# A minibinder against a Poribacteria phosphatase

Target, a dual specificity protein phosphatase family protein from a Poribacteria bacterium: MDFITDHVAIGSRYDAQNLAELHRRGIGAVLNVAWDLDIAYAATGALVHPVEYHKVGLIDADGNEPTTLLAAVLMLYQLRARHERTLVHCHAGISRSTTVVTLYLSGHEGIPFSDALHRVQDKRPIVSPHPALVRLARGIGDWTTAIPLE

Starting binder, 93 residues: DDDDDDDEDDKAMYKGIKFLAKVLKRLHERFKEKSKKKKFSKEEAKEVAKYNKEFEEAAKKFDEAEDDEEEAKQVDKMQTIILDLLMIAMKAR

This is the structural model for those sequences.
């Protein structure tokens, strides 16, 4: 997994499954943005201090509702508010999680989506978001270019 | 839960809730600005006006809230309204 900021990381399904590594890295929250993927922490029966886990599932193609993508970004704001570090993941940490974190960073930093994507690419060179997700994210950004600066 | 409890995690969480509220208020202001240039149907304009009013009421209750649970409740309402407004705006394209 790679930290895009001090507070937000992108990773794969395997990063999300590795509770020991999540705890070692200080990650208290996990956001799954892959529609076709579930992570089960469940079966131990004795999760004393589980990660806070949420799913807002995206399709790695055209066909996502704009509200689903924005909901994922707003969930990331909420998890950041509750935890020092959050992992955002999909299957490989390449497309869907990249799209969500890029749109988050664009809004949070008040910078163009392309500039935010370059920052994500600098930290995680393998990222390559699906063009349909990029178009959706840019469309949302036209309505939601928020700068939560203080 | 004790108001004398000086837990830094709790303070960070409630700072984060106030931060999220600022984000949502900014998104709402941006939405209102962009809405002035958008042609909505009569039904869409009615829904937008209703949601704008509901957002402003929730934001006022957030600002007037005396405890963190009420703040969290109003932020949740504000977020739901923003999602509804976005859906209307993007479907009207």
């Amino acid at each position: 997994m790679d930290f895009i900021t001090d507070h937000v990381a992108i990773g794969s399904r395997y990063d999300a499954q590795n509770l020991a590594e999540l705890h070692r890295r200080g990650i208290g929250a996990v956001l799954n943005v892959a529609w076709d993927l579930d992570i089960a922490y469940a079966a131990t029966g004795a999760l004393v201090h589980p990660v806070e886990y949420h799913k807002v599932g995206l399709i790695d193609a055209d066909g996502n509702e704009p509200t689903t993508l924005l909901a994922a970004v707003l969930m990331l704001y909420q998890l950041r508010a509750r935890h020092e570090r959050t992992l955002v993941h999909c299957h490989a940490g390449i497309s869907r999680s990249t799209t969500v974190v890029t749109l988050y960073l664009s809004g949070h930093e008040g910078i163009p989506f392309s500039d935010a994507l370059h920052r994500v690419q600098d930290k995680r060179p393998i990222v390559s978001p699906h063009p349909a997700l990029v178009r959706l994210a840019r469309g949302i950004g036209d309505w939601t270019t928020a700068i939560p600066l203080e | 839960d004790d108001d004398d409890d000086d837990d830094e995690d709790d303070k960070a969480m409630y700072k984060g809730i106030k931060f999220l509220a600022k984000v949502l208020k900014r998104l709402h202001e941006r939405f209102k600005e962009k809405s002035k240039k958008k042609k909505f149907s009569k039904e869409e304009a009615k829904e937008v006006a209703k949601y704008n009013k509901e957002f402003e009421e929730a934001a006022k209750k957030f600002d007037e809230a005396e405890d963190d649970e009420e703040e969290a409740k109003q932020v949740d309402k504000m977020q739901t309204i923003i999602l509804d407004l976005l859906m209307i705006a993007m479907k009207a394209r």

The site is mostly helical, spanning target residues Pro66 to Arg82 and Gly139 to Ile147. Binder helix 1 runs from target Tyr77 toward Trp143, while helix 3 lies against target Pro66, Leu70 and Ile140. Nothing here has been made or assayed, so all structures and binding effects are predictions. Each candidate is compared with the parent, the best design up to that point.

## Along helix 1

The first candidate is Arg26→Phe, at a residue resting against target Ile147. If it is applied, binding is predicted to go down. Phenylalanine reaches the same isoleucine, so it may be giving up a well-solvated charge without finding a new partner.

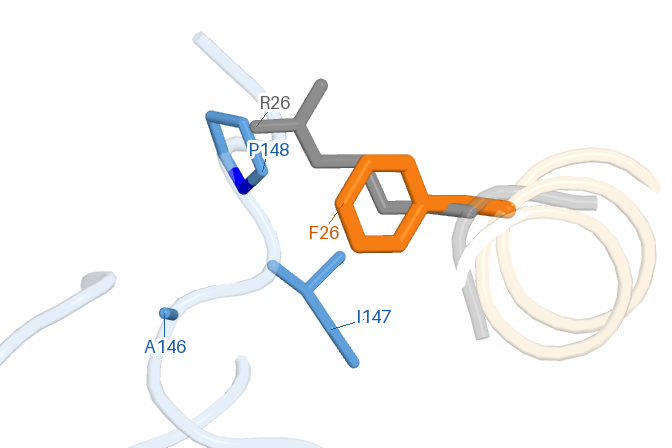
Arg26→Phe near target Ala146, Ile147 and Pro148, with the old side chain gray, the new one orange and the target blue. In every panel, a dashed line is a polar contact in that particular model; the description keeps to bonds found in a majority of the models.

Asp7→Glu lengthens an acidic residue that has no lasting contact with the target. With it introduced, predicted affinity rises, and this candidate becomes the parent. Glu7 also stays clear of the target, so contacts do not explain the gain.

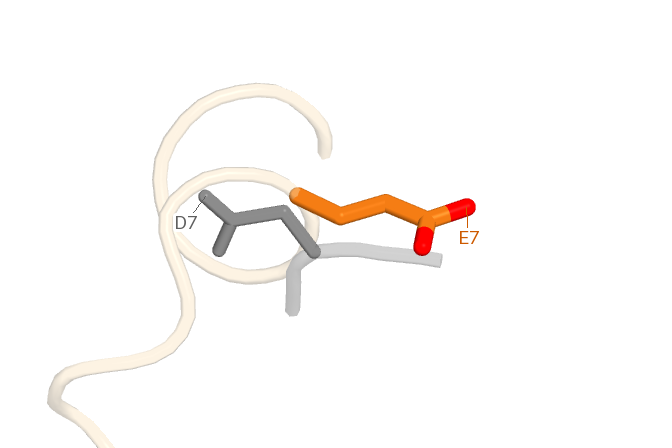
Asp7→Glu, with the old binder overlaid on the new pose and no target residue close enough to draw.

Arg30→Gln, Phe31→Pro, Lys34→Glu and Ala89→Gln come together. Arg30 lies against target Thr144 and Thr145, and the others against target Trp143. So edited, the binder is expected to bind far less strongly, and it cannot be placed reliably. Proline may disrupt helix 1, and Glu34 may repel target Asp142, but neither is isolated.

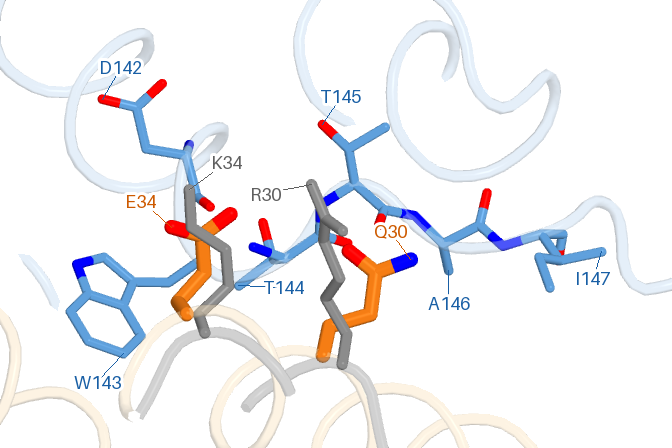
Arg30→Gln and Lys34→Glu overlaid on the parent's pose, beside target Asp142 through Ile147.

## The patch around target Leu74 and Tyr77

Leu20→Ile reshapes a side chain that touches target Leu74 and Gln78. The expectation is that it weakens binding. Ile20 meets target Tyr77, Gln78 and Ala81 but misses Leu74, and binder Arg30 loses target Thr144. Branching close to the backbone probably fits this patch less well.

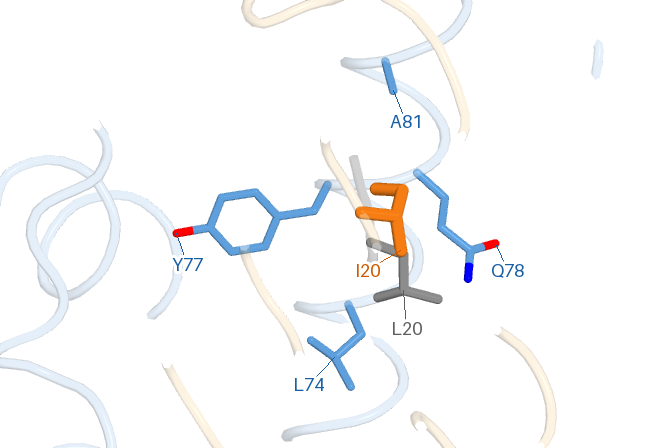
Leu20→Ile among target Leu74, Tyr77, Gln78 and Ala81.

Leu20→Phe puts a ring in place of the same leucine. The predicted effect is favorable, making this the parent. Phe20 keeps target Leu74 and Gln78 and adds Tyr77, suggesting that it fills the patch more fully. Elsewhere, binder Gly16 gains a backbone hydrogen bond to target Ala81, and binder Gln79 a hydrogen bond to target Gln78.

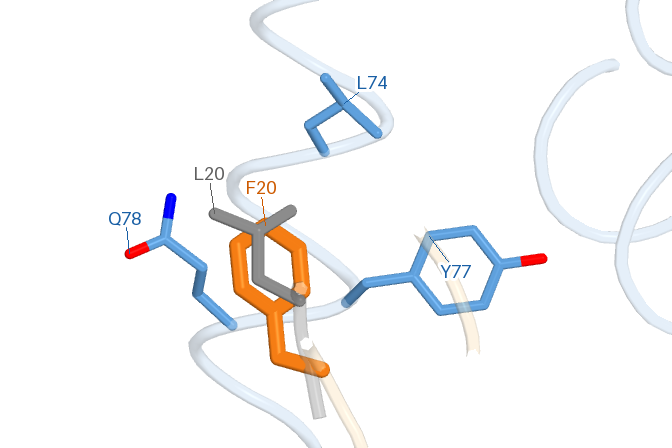
Leu20→Phe with target Leu74, Tyr77 and Gln78.

The next candidate combines Phe19→Leu, Arg26→Gln, Leu83→Ile and Ala89→Asp. On the target, Phe19 touches Tyr77 and Ala81, Arg26 now grazes Gly107 and His108, Leu83 spans Thr67, Leu70, Ala71 and Leu74, and Ala89 meets Trp143. With these applied, predicted binding drops sharply. The pose shifts, Leu19 and Gln26 disengage, and Ile83 keeps only Thr67. Asp89 hydrogen-bonds to Trp143, apparently too little to offset the lost nonpolar contact.

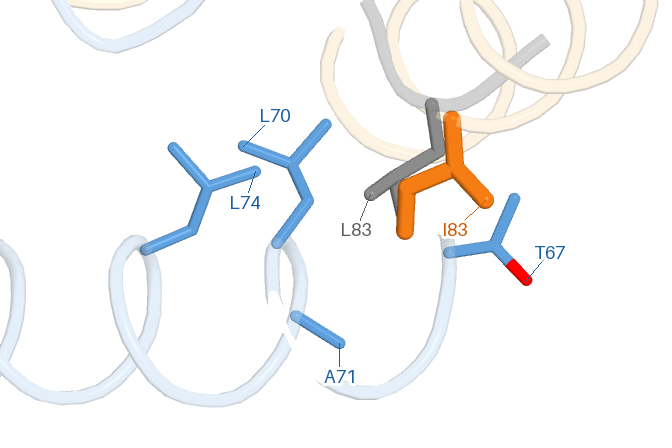
Leu83→Ile near target Thr67, Leu70, Ala71 and Leu74.

## Around target Trp143

Phe20→Met, Phe31→Leu, Lys34→Arg and Leu86→Thr are tried together. Phe20 occupies the target's Leu74 patch, Phe31 and Lys34 touch target Trp143, and Lys34 also hydrogen-bonds to the target's Asp142 backbone. Leu86 nestles among target Pro66, Leu70, Ile140 and Trp143. Modelled affinity falls steeply. Leu31 and Arg34 retain their partners, but Met20 misses Leu74 and Thr86 reaches only Leu70, so poorer hydrophobic filling is a plausible cause.

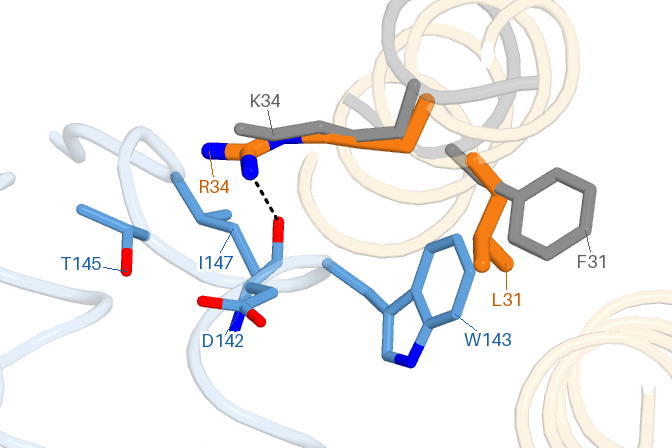
Lys34→Arg and Phe31→Leu beside target Asp142, Trp143, Thr145 and Ile147.

Phe19→Leu, Phe20→Leu, Arg26→Phe and Leu86→Ile alter both residues against target Tyr77, the arginine near target Gly107 and the leucine beside target Trp143. This candidate is predicted to bind much less strongly. In a shifted pose, Leu20 lacks target Leu74, and Ile86 loses target Pro66 and Ile140. New contacts at the edge, including Phe26 with target Ile147 and Pro148, seem not to compensate.

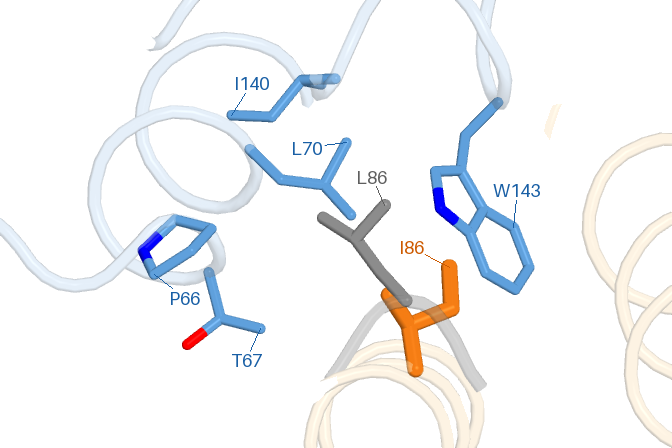
Leu86→Ile among target Pro66, Thr67, Leu70, Ile140 and Trp143.

Another candidate carries Arg26→His, Phe31→Ile, Lys34→Leu and Ala92→Ser. Arg26 skims the target, Phe31 and Lys34 flank target Trp143, and Ala92 has no steady partner. The calculation suggests greatly weakened binding. His26 finds target Ile147, Ser92 stays free, and Ile31 and Leu34 still touch Trp143. Leucine cannot make the side-chain hydrogen bond to target Asp142, and the backbone bond of binder Gly16 also disappears; both losses may contribute.

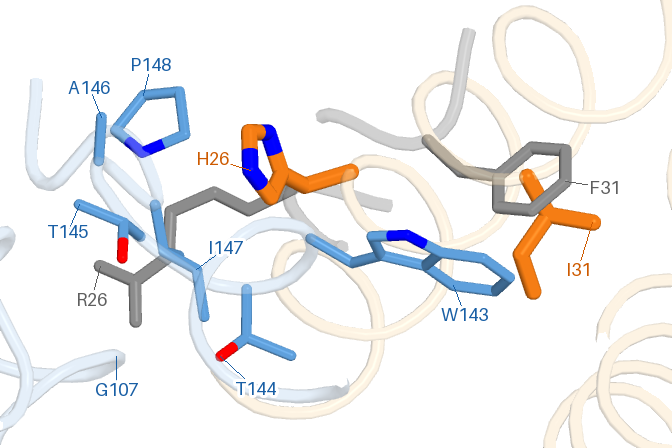
Arg26→His and Phe31→Ile near target Gly107 and Trp143 through Pro148.

## Across the two helices

Asp4→Ser, Gly16→Ala, Lys34→Arg and Ser35→Ala form the next set. Asp4 is off the interface, Gly16 and Lys34 bond to the target's backbone at Ala81 and Asp142 respectively, and Ser35 brushes target Trp143. The computed effect is favorable, and all four pass into the parent. Ala16 rests against target Ala81 and Arg82, and Arg34 against Asp142 and Trp143, with neither hydrogen bond retained. Ser4 and Ala35 add no contact. Closer packing and alanine's preference for helices may help, though no single replacement can be credited.

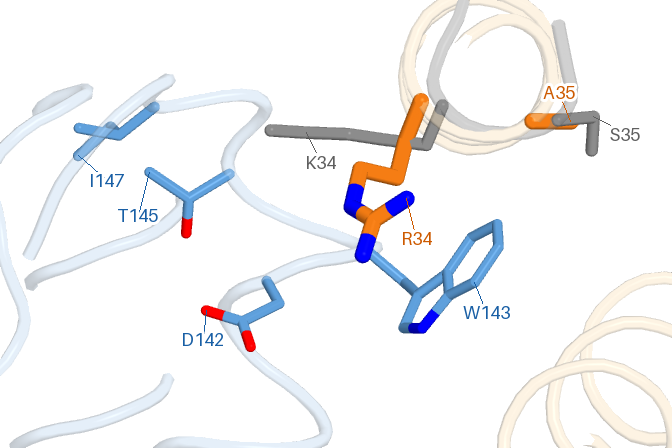
Lys34→Arg and Ser35→Ala beside target Asp142, Trp143, Thr145 and Ile147.

Arg30→Asn, Gln79→Phe, Met87→Gly and Ala89→Gly change residues touching the target at Thr144 to Ala146, Leu74, Thr67 and Trp143, respectively. If they are applied, binding is predicted to go far down. Phe79 adds target Ala71, but Asn30 and Gly89 make only glancing contact, Gly87 disengages, and binder Leu24 loses Leu74. The glycines probably also loosen helix 3.

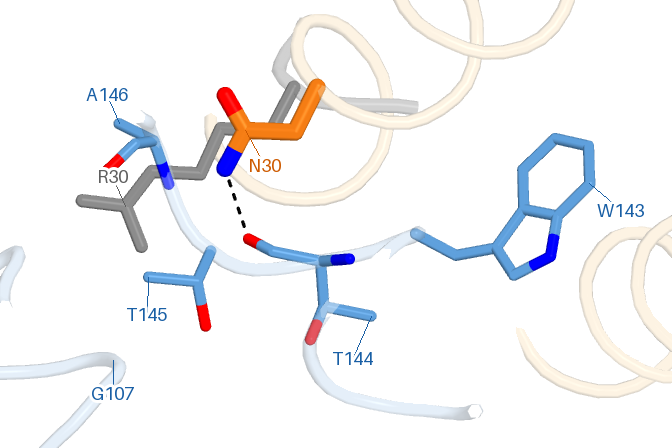
Arg30→Asn near target Gly107 and Trp143 through Ala146.

Ala16→Phe, Leu27→Ala, Lys38→Arg and Leu86→Ser follow. On the target, Ala16 meets Ala81 and Arg82, Leu27 meets Thr144, Lys38 meets Trp143, and Leu86 fills the hollow between Pro66 and Trp143. With these introduced, predicted affinity falls a long way. The binder docks differently: Phe16 touches target Tyr77, Ala27 makes only faint contact, Arg38 forms a salt bridge with target Glu65, and Ser86 hydrogen-bonds to target Thr67. These polar pairings appear to be poor substitutes for buried leucines.

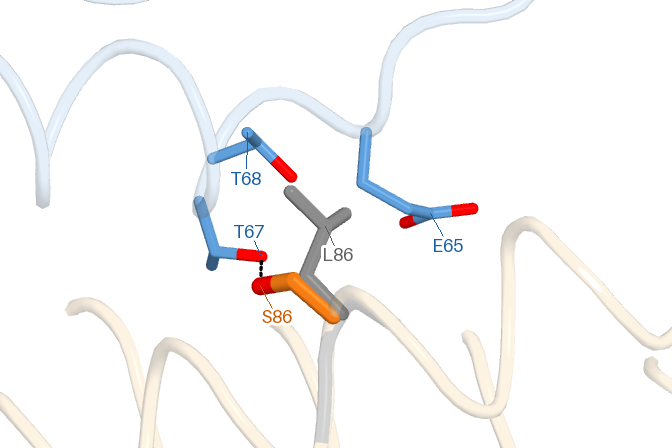
Leu86→Ser, with the old binder overlaid on the new pose, near target Glu65, Thr67 and Thr68.

Ala16→Ser adds a hydroxyl to the methyl group facing target Ala81 and Arg82. So edited, the binder is expected to bind less strongly. Serine only grazes those residues, which suggests that a small nonpolar group sits better here.

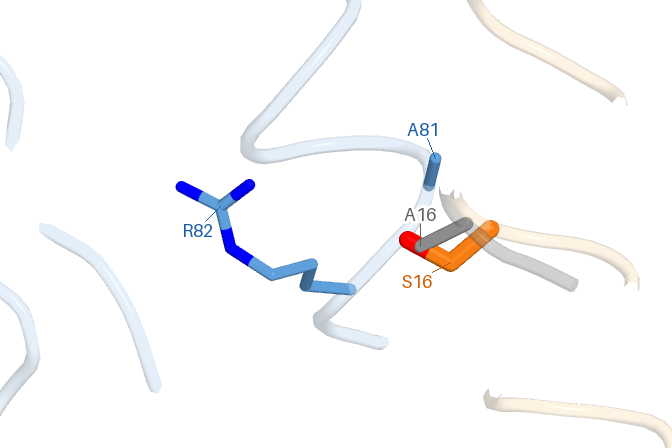
Ala16→Ser beside target Ala81 and Arg82.

Gln79→Phe now comes alone, at a residue touching target Leu74. The prediction is that it weakens binding. The ring touches the same leucine, so the contacts offer no clear explanation.

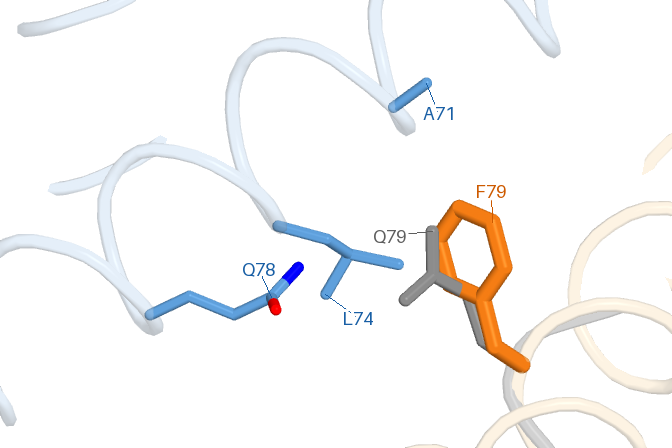
Gln79→Phe near target Ala71, Leu74 and Gln78.

Arg26→Ile, Arg30→Met, Met87→Ser and Ala89→Glu affect residues facing the target at Gly107 and His108, Thr144 to Ala146, Thr67 and Trp143, respectively. The predicted effect is strongly unfavorable, with no dependable binding arrangement. Removing both arginines while making the contact face of helix 3 more polar may be responsible.

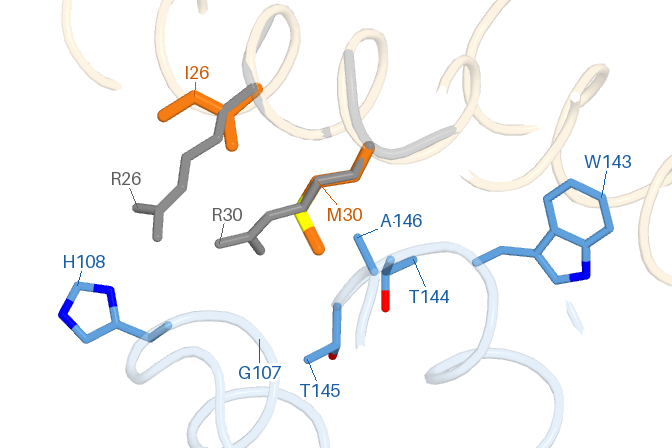
Arg30→Met and Arg26→Ile overlaid on the parent's pose, near target Gly107, His108 and Trp143 through Ala146.

Leu24→Phe, Gln79→Arg, Leu86→Gln and Ala89→His alter two neighbors of target Leu74 and two of target Trp143. If they are applied, binding is expected to plunge. No trustworthy complex emerges. Crowding and the burial of polar groups are possible causes that this candidate cannot separate.

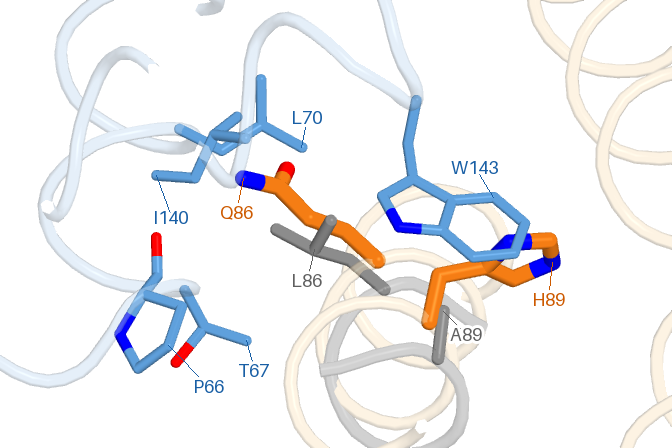
Leu86→Gln and Ala89→His overlaid on the parent's pose, among target Pro66, Thr67, Leu70, Ile140 and Trp143.

## The whole interface

The best design carries Asp4→Ser, Asp7→Glu, Gly16→Ala, Leu20→Phe, Lys34→Arg and Ser35→Ala. It is predicted to bind far better than the starting binder, through a confidently modelled interface.

Final binder: DDDSDDEEDDKAMYKAIKFFAKVLKRLHERFKERAKKKKFSKEEAKEVAKYNKEFEEAAKKFDEAEDDEEEAKQVDKMQTIILDLLMIAMKAR

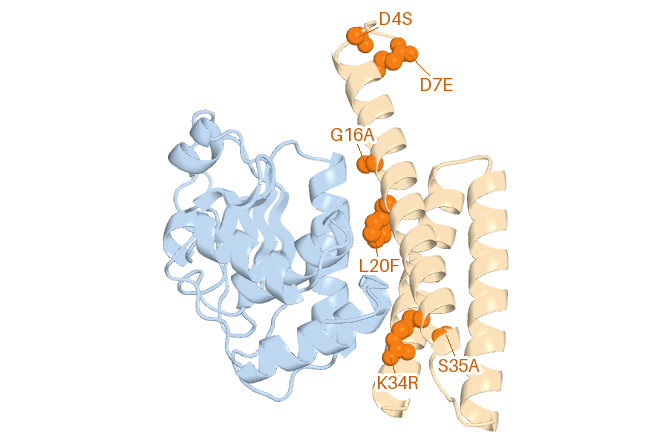
The final complex, with the target pale blue, the binder pale orange and the side chains that differ from the start as orange spheres.

The predictions favor nonpolar coverage of two target patches. At target Leu74, Tyr77 and Ala81, they favor phenylalanine at binder position 20, supported by Phe19, Val23 and Leu24, with a small alanine at 16. The patch running from target Pro66 and Leu70 to Ile140 and Trp143 is covered by binder Leu83, Leu86 and Met90, with Phe31 and Ala89 flanking the tryptophan. Every candidate that replaces Leu86 or Ala89 fares much worse, although each also carries other replacements.

At the rim, the favored design keeps long basic side chains: binder Arg30 along target Thr144 to Ala146, Arg34 and Lys38 beside target Trp143, and Arg93 in a salt bridge with target Asp142. Single replacements argue against isoleucine at binder position 20, serine at 16, and phenylalanine at 26 or 79. With less certainty, the combined ones argue against proline or glycine in place of helical contact residues, and against trading hydrophobic packing for polar bonds.